# Substitutions in a nanobody directed at a UpxY family transcription antiterminator

The starting design was a 119-residue nanobody (VHH), modelled against a UpxY family transcription antiterminator from *Odoribacter splanchnicus*, possibly a single domain of that protein.

Target sequence: MESVFSWYAVYTAARAEKKVKERLDQIGIENYLPLRTEYRVWSDRKKKVSVPLISGYIFVHIKEETFVPVLTTPGVVTFLKEKGKAVAIPAEQIERLRFVENQADEPLEISYEDIPAGTLVEVVRGKLGIFSKCP

Starting nanobody: QVKLEESGGGLVQAGRSLRLSCAASEHIFSRYNMGWFRQAPGKERESVAVIFVASGGPSYADSVKGRFTISRDNAKKTLYLQMNSLKPEDTAVYYCAAMDPLTGKATSWGQGTQVTVSS

The predicted pose of the binder on its target:
Amino acid sequence: MESVFSWYAVYTAARAEKKVKERLDQIGIENYLPLRTEYRVWSDRKKKVSVPLISGYIFVHIKEETFVPVLTTPGVVTFLKEKGKAVAIPAEQIERLRFVENQADEPLEISYEDIPAGTLVEVVRGKLGIFSKCP
Amino acid sequence: QVKLEESGGGLVQAGRSLRLSCAASEHIFSRYNMGWFRQAPGKERESVAVIFVASGGPSYADSVKGRFTISRDNAKKTLYLQMNSLKPEDTAVYYCAAMDPLTGKATSWGQGTQVTVSS
């Protein structure tokens, strides 16, 4: 049986999400870092900045053979795990996250509980209300 | 042996456009992630744009997003980089690369093509 590409969530060092994205691109590992636009006052004008939509996480689309290269990338701490194993995220949940990225203007958080394998962790807060809670 | 051959570099005025090409073999286009990298004098080589074989989607460095477009023509076995709104900061040698999606290591590099953007 051949391994297949799957999505995984990767926990990063504090404020290293964009650097990890850059490093993963540098070595050709497919990744997705959802971003939101934040406006900050600078002097007497607003400035747009792009910040991670989900602090501390980036997603990677890899086969099992690529776990070690990801883990050895500077700024990567570990994979999101359930019962000691990296959690494969269904592609449709990544597509739902892309939809939310286009509409979000507030940060989101990943909350962890005993959730079945392959289920994206519950998104707890946002005024948009476009994500449903996990069962 | 994998061969990657870049072309299309040159001297161009700021605000203008260039299109880079990279010819490669068919097995590269079916099996490897491909990308454009650049290196300015005294600096480390950095990724500019990559295209992934699994999804077909691209990823861009922040400094070029919205100005550069990576694409590929499988029939011509050619990778392209369309560079619009060029800035002096874009001056570098540009390299085509093929990257193994399993190991995270570049397997081949082209010889590079110089892009110089005058102000």
């Amino acid at each position: 049986m051949e391994s297949v590409f799957s999505w995984y969530a990767v926990y990063t060092a504090a404020r290293a999400e964009k650097k990890v994205k850059e490093r993963l691109d540098q070595i050709g590992i497919e990744n997705y870092l959802p971003l939101r636009t934040e406006y900050r006052v600078w002097s007497d004008r607003k400035k747009k900045v792009s910040v991670p939509l989900i602090s501390g996480y980036i997603f990677v689309h890899i086969k099992e053979e690529t776990f070690v290269p990801v883990l050895t990338t500077p700024g990567v701490v570990t994979f999101l795990k359930e019962k000691g194993k990296a959690v494969a995220i269904p592609a449709e949940q990544i597509e739902r996250l892309r939809f939310v990225e286009n509409q979000a203007d507030e940060p989101l958080e990943i909350s962890y509980e005993d959730i079945p394998a392959g289920t994206l962790v519950e998104v707890v807060r946002g005024k948009l209300g476009i994500f449903s809670k996990c069962p | 042996q994998v061969k990657l051959e870049e072309s299309g570099g040159g001297l161009v005025q700021a605000g203008r456009s260039l299109r880079l090409s990279c010819a490669a073999s068919e097995h590269i286009f079916s099996r490897y992630n491909m990308g454009w990298f650049r290196q300015a004098p005294g600096k480390e080589r950095e990724s500019v744009a990559v295209i992934f074989v699994a999804s077909g989607g691209p990823s861009y460095a922040d400094s070029v997003k919205g100005r550069f477009t990576i694409s590929r023509d499988n029939a011509k076995k050619t990778l392209y980089l369309q560079m619009n709104s060029l800035k002096p900061e874009d001056t570098a040698v540009y390299y085509c690369a093929a990257m193994d999606p399993l190991t995270g290591k570049a397997t081949s590099w082209g010889q590079g093509t110089q892009v110089t953007v005058s102000s």

Numbering ran sequentially along each chain, not by an antibody scheme. The nanobody's framework residues Phe37, Arg45 and Ser47 met a target helix at Asp25 and Gln26. Its Asn33, Phe52 and Met99 gathered around the adjoining target loop at Gly28, while its CDR3 reached target Lys63 and Thr66.

All structures and effects on binding were inferred by computation, and none was measured. Each step altered the template, the best design so far, which changed only when a variant surpassed it.

## Ser55Gly + Ser59Pro

This variant was predicted to bind far less strongly than the template. In CDR2, Ser55 had hydrogen-bonded to target Glu30, and Ser59 to target Lys21 and Asp25. Neither replacement carried a hydroxyl, which may explain why no reliable pose emerged.

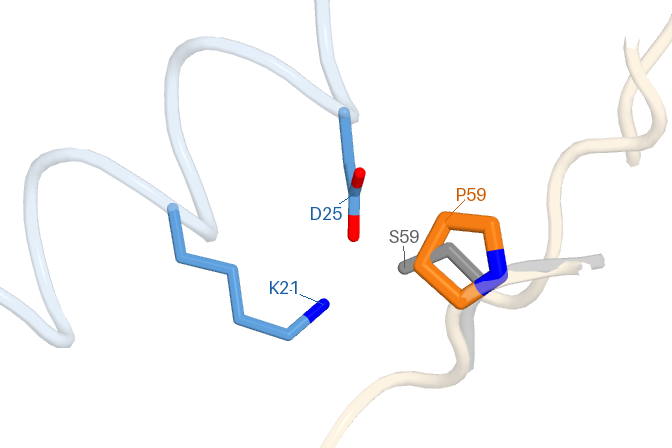
Ser59Pro on the template's pose near target Lys21 and Asp25, with the old side chain gray, the new one orange and target residues blue. The close-ups each come from a single predicted structure, whose polar contacts are dashed; the text goes by what most predictions agree on, which may be fewer bonds.

## Pro101Val + Lys105Val

The predicted result was much poorer binding. In CDR3, the backbone of Pro101 had hydrogen-bonded to target Thr66, whereas Lys105 only grazed target Ile27. The variant could not be placed with confidence. Losing the proline ring may have loosened the loop, but the two effects were not separated.

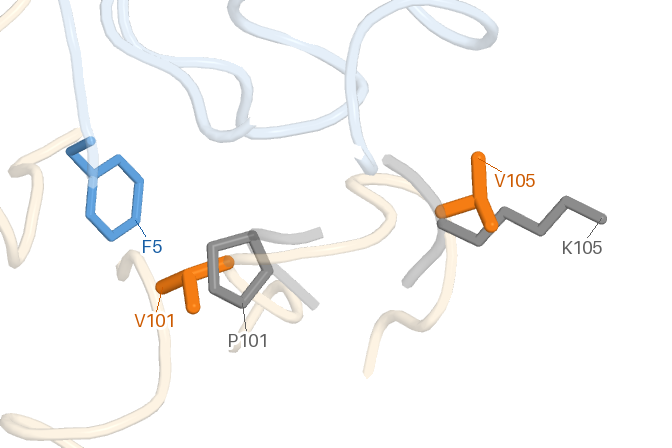
Pro101Val + Lys105Val, shown with target Phe5.

## Arg31Tyr + Ser55Thr

Modelled affinity fell sharply with this pair, and the binding mode became uncertain. Arg31 in CDR1 had made no stable target contact, and threonine preserved the hydroxyl with which Ser55 had bonded to target Glu30. The contacts did not explain the loss.

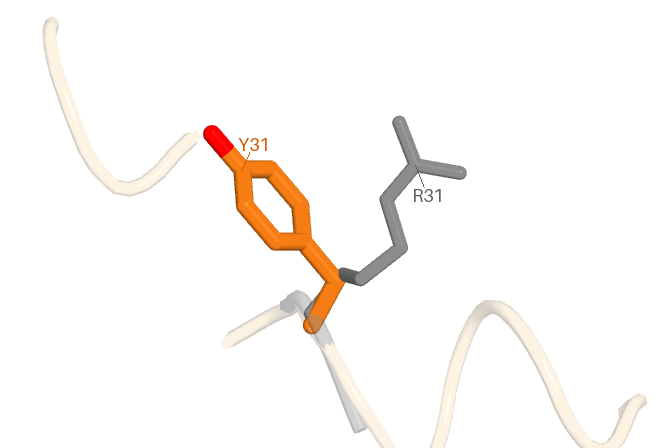
Arg31Tyr on the template's pose, with no target residue near enough to draw.

## Arg31Asp + Ala54Ser

This variant was expected to bind about as strongly as the template, which was retained. Position 31 remained without a stable contact despite the charge reversal. In CDR2, Ala54 had packed against target Phe5, whereas Ser54 hydrogen-bonded to target Glu30 and His61. Polar contacts thus replaced a nonpolar one, with no net gain for the pair.

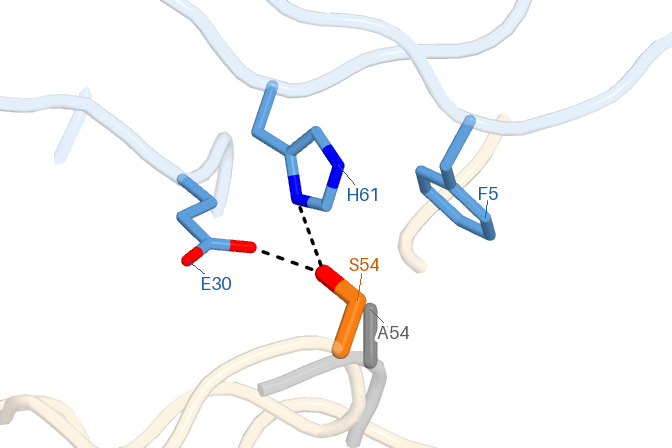
Ala54Ser beside target Phe5, Glu30 and His61.

## Ala54Trp + Pro101Lys

The computed outcome was a severe loss of binding, with no dependable pose. Tryptophan may have been too large for the place alanine had occupied against target Phe5. Lysine also introduced charge and flexibility where Pro101 had presented its backbone to target Thr66, so either substitution could have been responsible.

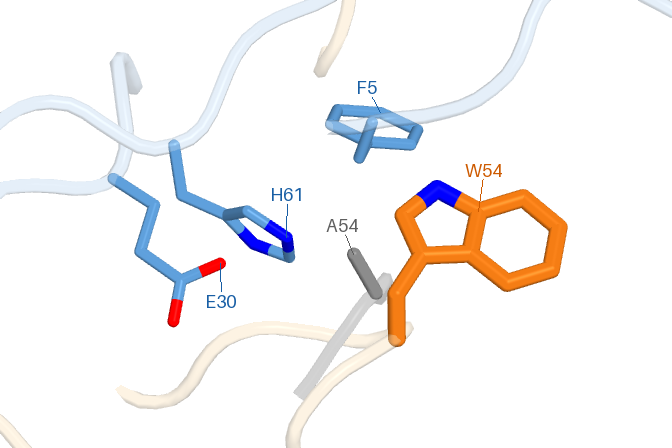
Ala54Trp with target Phe5, Glu30 and His61.

## Ser55Asn + Leu102Lys

Relative to the template, predicted affinity was greatly lowered, and the pose was unresolved. Leu102 in CDR3 had packed against target Lys63 and bonded through its backbone to target Thr66. A lysine there might have been repelled by the target's lysine, while Asn55 might have reached target Glu30 less well than serine.

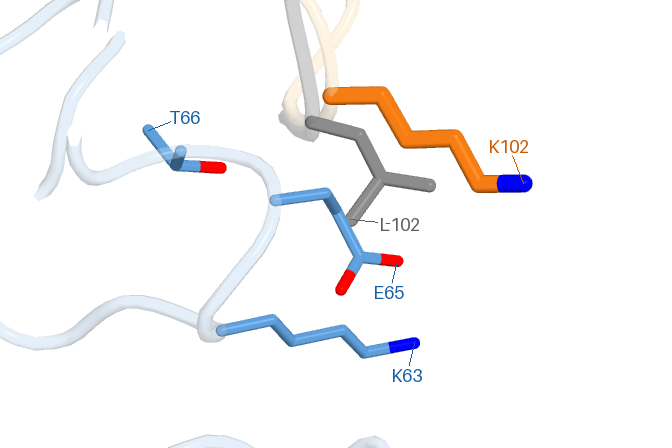
Leu102Lys near target Lys63, Glu65 and Thr66.

## Ala54Ser + Leu102Val

This variant was predicted to bind more strongly and became the template. Ser54 again hydrogen-bonded to target Glu30 and His61. The shorter Val102 packed against target Glu65 instead of Lys63 and kept the backbone bond to target Thr66, while the nanobody's Pro101 gained contact with target Phe5. Because Ala54Ser had brought no gain alongside Arg31Asp, valine plausibly contributed, although it was never tested alone.

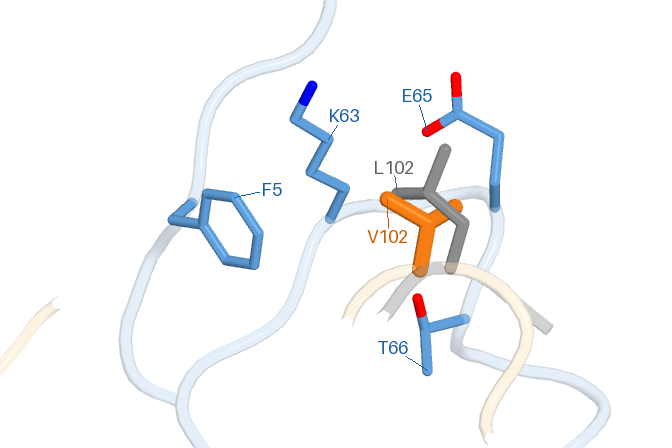
Leu102Val with target Phe5, Lys63, Glu65 and Thr66.

## Phe52Leu + Ser59Gly

Modelling indicated far poorer binding and gave no trustworthy placement. The ring of Phe52 in CDR2 had lain against target Ile29 and Glu30, a stretch that leucine might cover less fully. Glycine simultaneously removed the hydroxyl that had bonded to target Lys21 and Asp25.

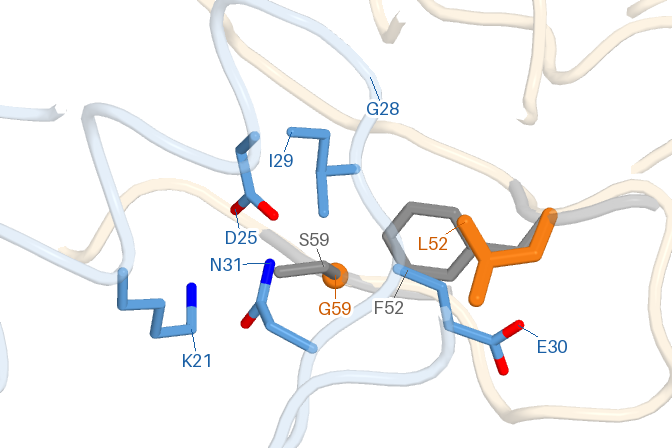
Phe52Leu + Ser59Gly on the template's pose, with target Lys21, Asp25, Gly28, Ile29, Glu30 and Asn31.

## Met99Leu + Pro101Val

Expected affinity dropped steeply, and no convincing complex formed. In CDR3, Met99 had rested on target Gly28 and Pro101 on target Phe5. Both replacements were hydrophobic, so shape was a likelier problem than polarity. Pro101Val had now appeared in two unfavorable variants, though never by itself.

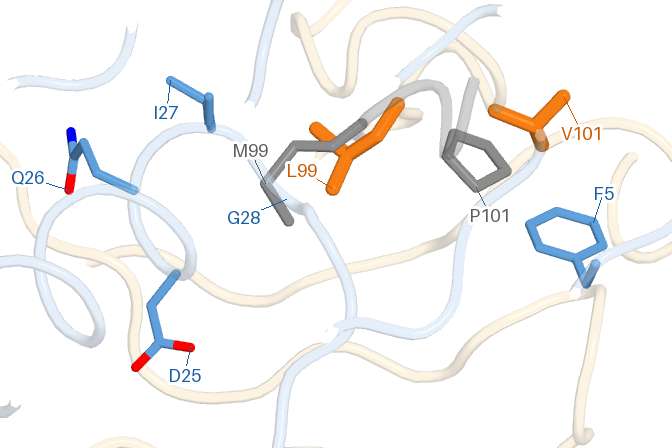
Met99Leu + Pro101Val with target Phe5, Asp25, Gln26, Ile27 and Gly28.

## Ser55Thr + Gly57Ser

Stronger binding was computed for this variant, and both substitutions were carried forward. Thr55 kept the hydrogen bond to target Glu30 and also packed against it, consistent with its added methyl group. Gly57 in CDR2 had lacked a stable contact, whereas Ser57 lightly touched target Glu30 and Arg98. The earlier loss with Ser55Thr therefore probably reflected Arg31Tyr or the different background.

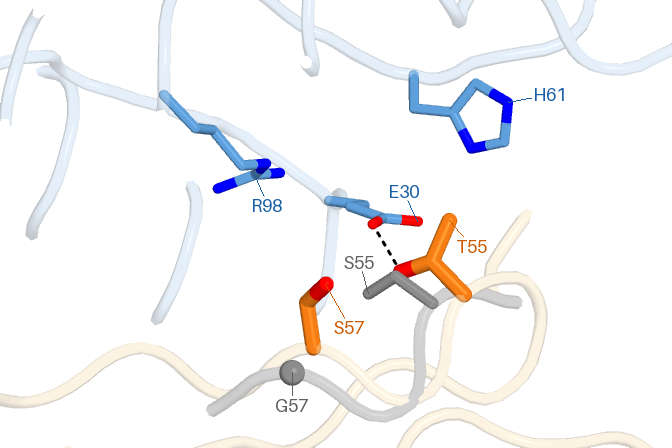
Ser55Thr + Gly57Ser near target Glu30, His61 and Arg98.

## Asn33Tyr + Gly104Ile

The prediction was markedly poorer binding, without a settled pose. Asn33 in CDR1 had hydrogen-bonded to the backbone of target Gly28, and Gly104 in CDR3 had skimmed target Ile27 and Ile29. Both replacements added considerable bulk and may have prevented close approach to this stretch of the target.

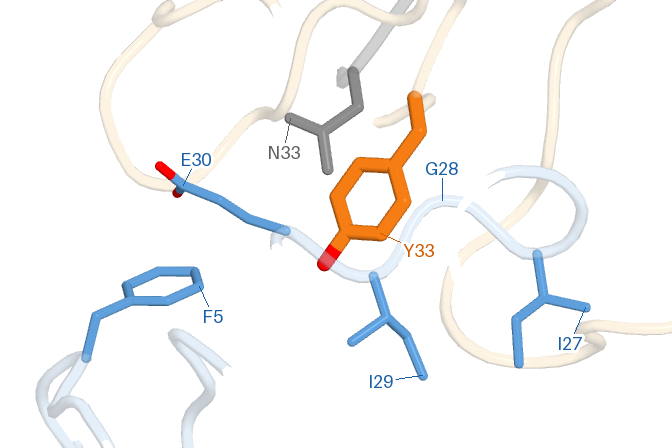
Asn33Tyr with target Phe5, Ile27, Gly28, Ile29 and Glu30.

## Ile28Thr + Asn33Ser + Pro101Leu

Predicted affinity was raised, and this variant became the template. Nanobody position 28 in CDR1 made no stable contact before or after. The smaller Ser33 preserved the bond to the backbone of target Gly28 and also packed against that residue. Leu101 extended proline's contact with target Phe5 to Gly28 and Ile29, and its backbone bonded to target Thr66.

Elsewhere in the nanobody, Phe52 gained packing against target Asp25 and Gly28, and Ser54 against target Phe5. Ser47 lost its contacts with target Asp25 and Gln26, and Ser54 its bond to target His61. A closer fit around the target loop apparently outweighed these losses, but no single substitution could be credited.

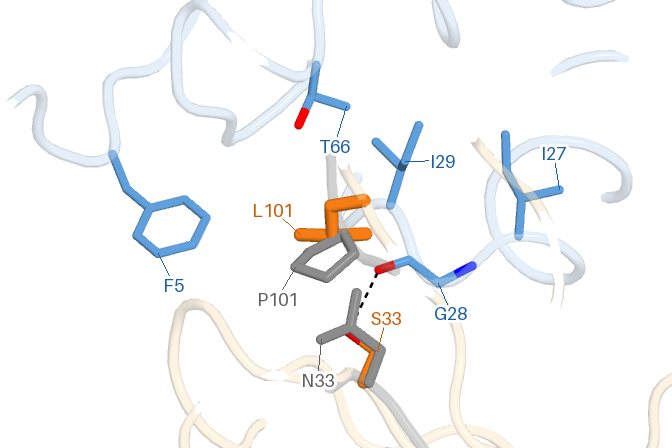
Asn33Ser + Pro101Leu, with the earlier binder superposed on the variant's pose, near target Phe5, Ile27, Gly28, Ile29 and Thr66.

## Phe52Asn + Thr103Val

This variant was modelled as binding far less strongly and had no well-defined pose. Phe52 had spanned target Asp25, Gly28, Ile29 and Glu30, whereas Thr103 in CDR3 only brushed target Pro69. Exchanging the broad ring for a small amide was the likelier cause.

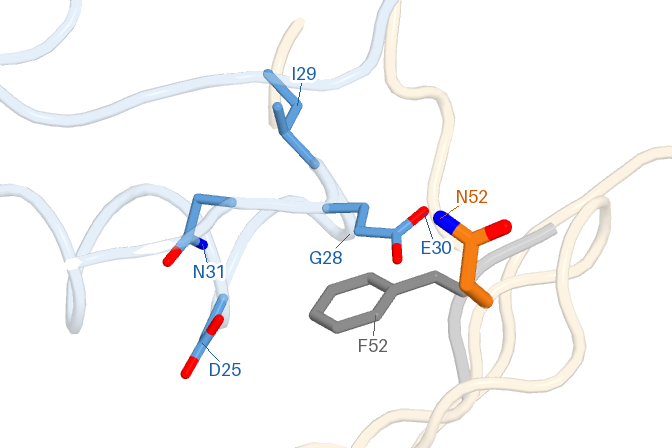
Phe52Asn on the template's pose, with target Asp25, Gly28, Ile29, Glu30 and Asn31.

## Phe52Asn + Leu101Tyr

Computed binding was again much poorer, and the placement unreliable. Besides removing the Phe52 ring, this pair put a large, rigid side chain where Leu101 had fitted against target Phe5, Gly28 and Ile29. The presence of Phe52Asn obscured any effect of tyrosine itself.

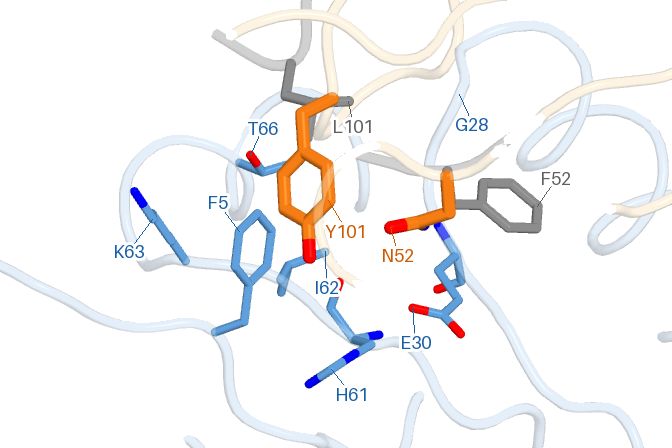
Phe52Asn + Leu101Tyr on the template's pose, with target Phe5, Gly28, Glu30, His61, Ile62, Lys63 and Thr66.

## Ser59Thr + Leu101Phe

Expected affinity was greatly lowered, although a pose was obtained. Thr59 packed against target Asp25 but lost serine's hydrogen bond to it. Phe101 retained contact with target Phe5 while losing target Gly28, Ile29 and the backbone bond to Thr66. The nanobody's Val50 also left target Asp25, and its Ser57 lost a hydrogen bond to target Glu30, suggesting that the added bulk had shifted the interface.

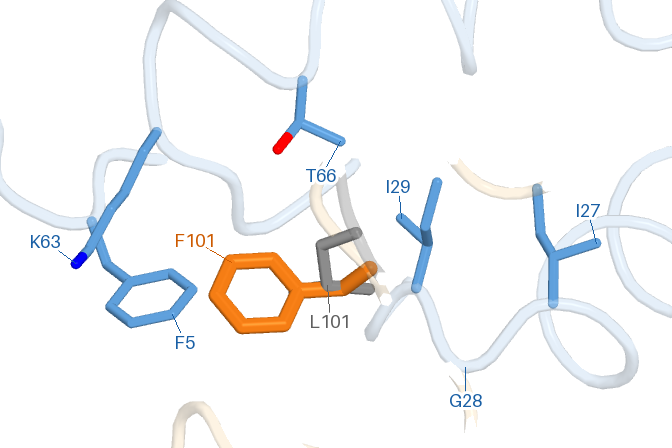
Leu101Phe with target Phe5, Ile27, Gly28, Ile29, Lys63 and Thr66.

## The final design and the target's preferences

The best design carried Ile28Thr + Asn33Ser + Ala54Ser + Ser55Thr + Gly57Ser + Pro101Leu + Leu102Val. It was predicted to bind far more strongly than the starting design, through a confidently modelled interface.

Final nanobody: QVKLEESGGGLVQAGRSLRLSCAASEHTFSRYSMGWFRQAPGKERESVAVIFVSTGSPSYADSVKGRFTISRDNAKKTLYLQMNSLKPEDTAVYYCAAMDLVTGKATSWGQGTQVTVSS

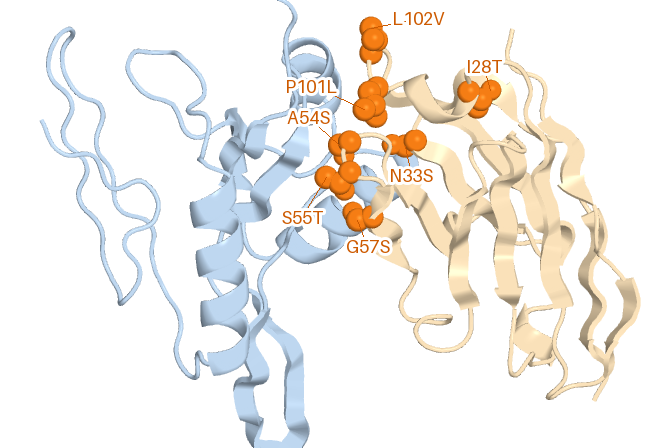
The final complex, with the target pale blue, the nanobody pale orange and side chains that differ from the start as orange spheres.

The predictions favored close packing over the target's Gly28–Glu30 loop. On the nanobody, this meant an aromatic ring at 52, methionine at 99, leucine at 101 and a small serine at 33 bonding to the exposed target backbone. They also favored compact hydroxyl side chains facing the target's acidic residues: Ser54, Thr55 and Ser57 at Glu30, and Ser59 at Asp25. At the margins, nanobody Phe37, Val50 and Val102 packed against target Gln26, Asp25 and Glu65, respectively.

The predictions disfavored variants that removed the ring at nanobody position 52, replaced Ser59, dropped the hydroxyl at 55, placed aromatic residues at 33, 54 or 101, put valine at 101, or put lysine at 101 or 102. Because every substitution was made together with at least one other, these preferences remained inferences from combinations.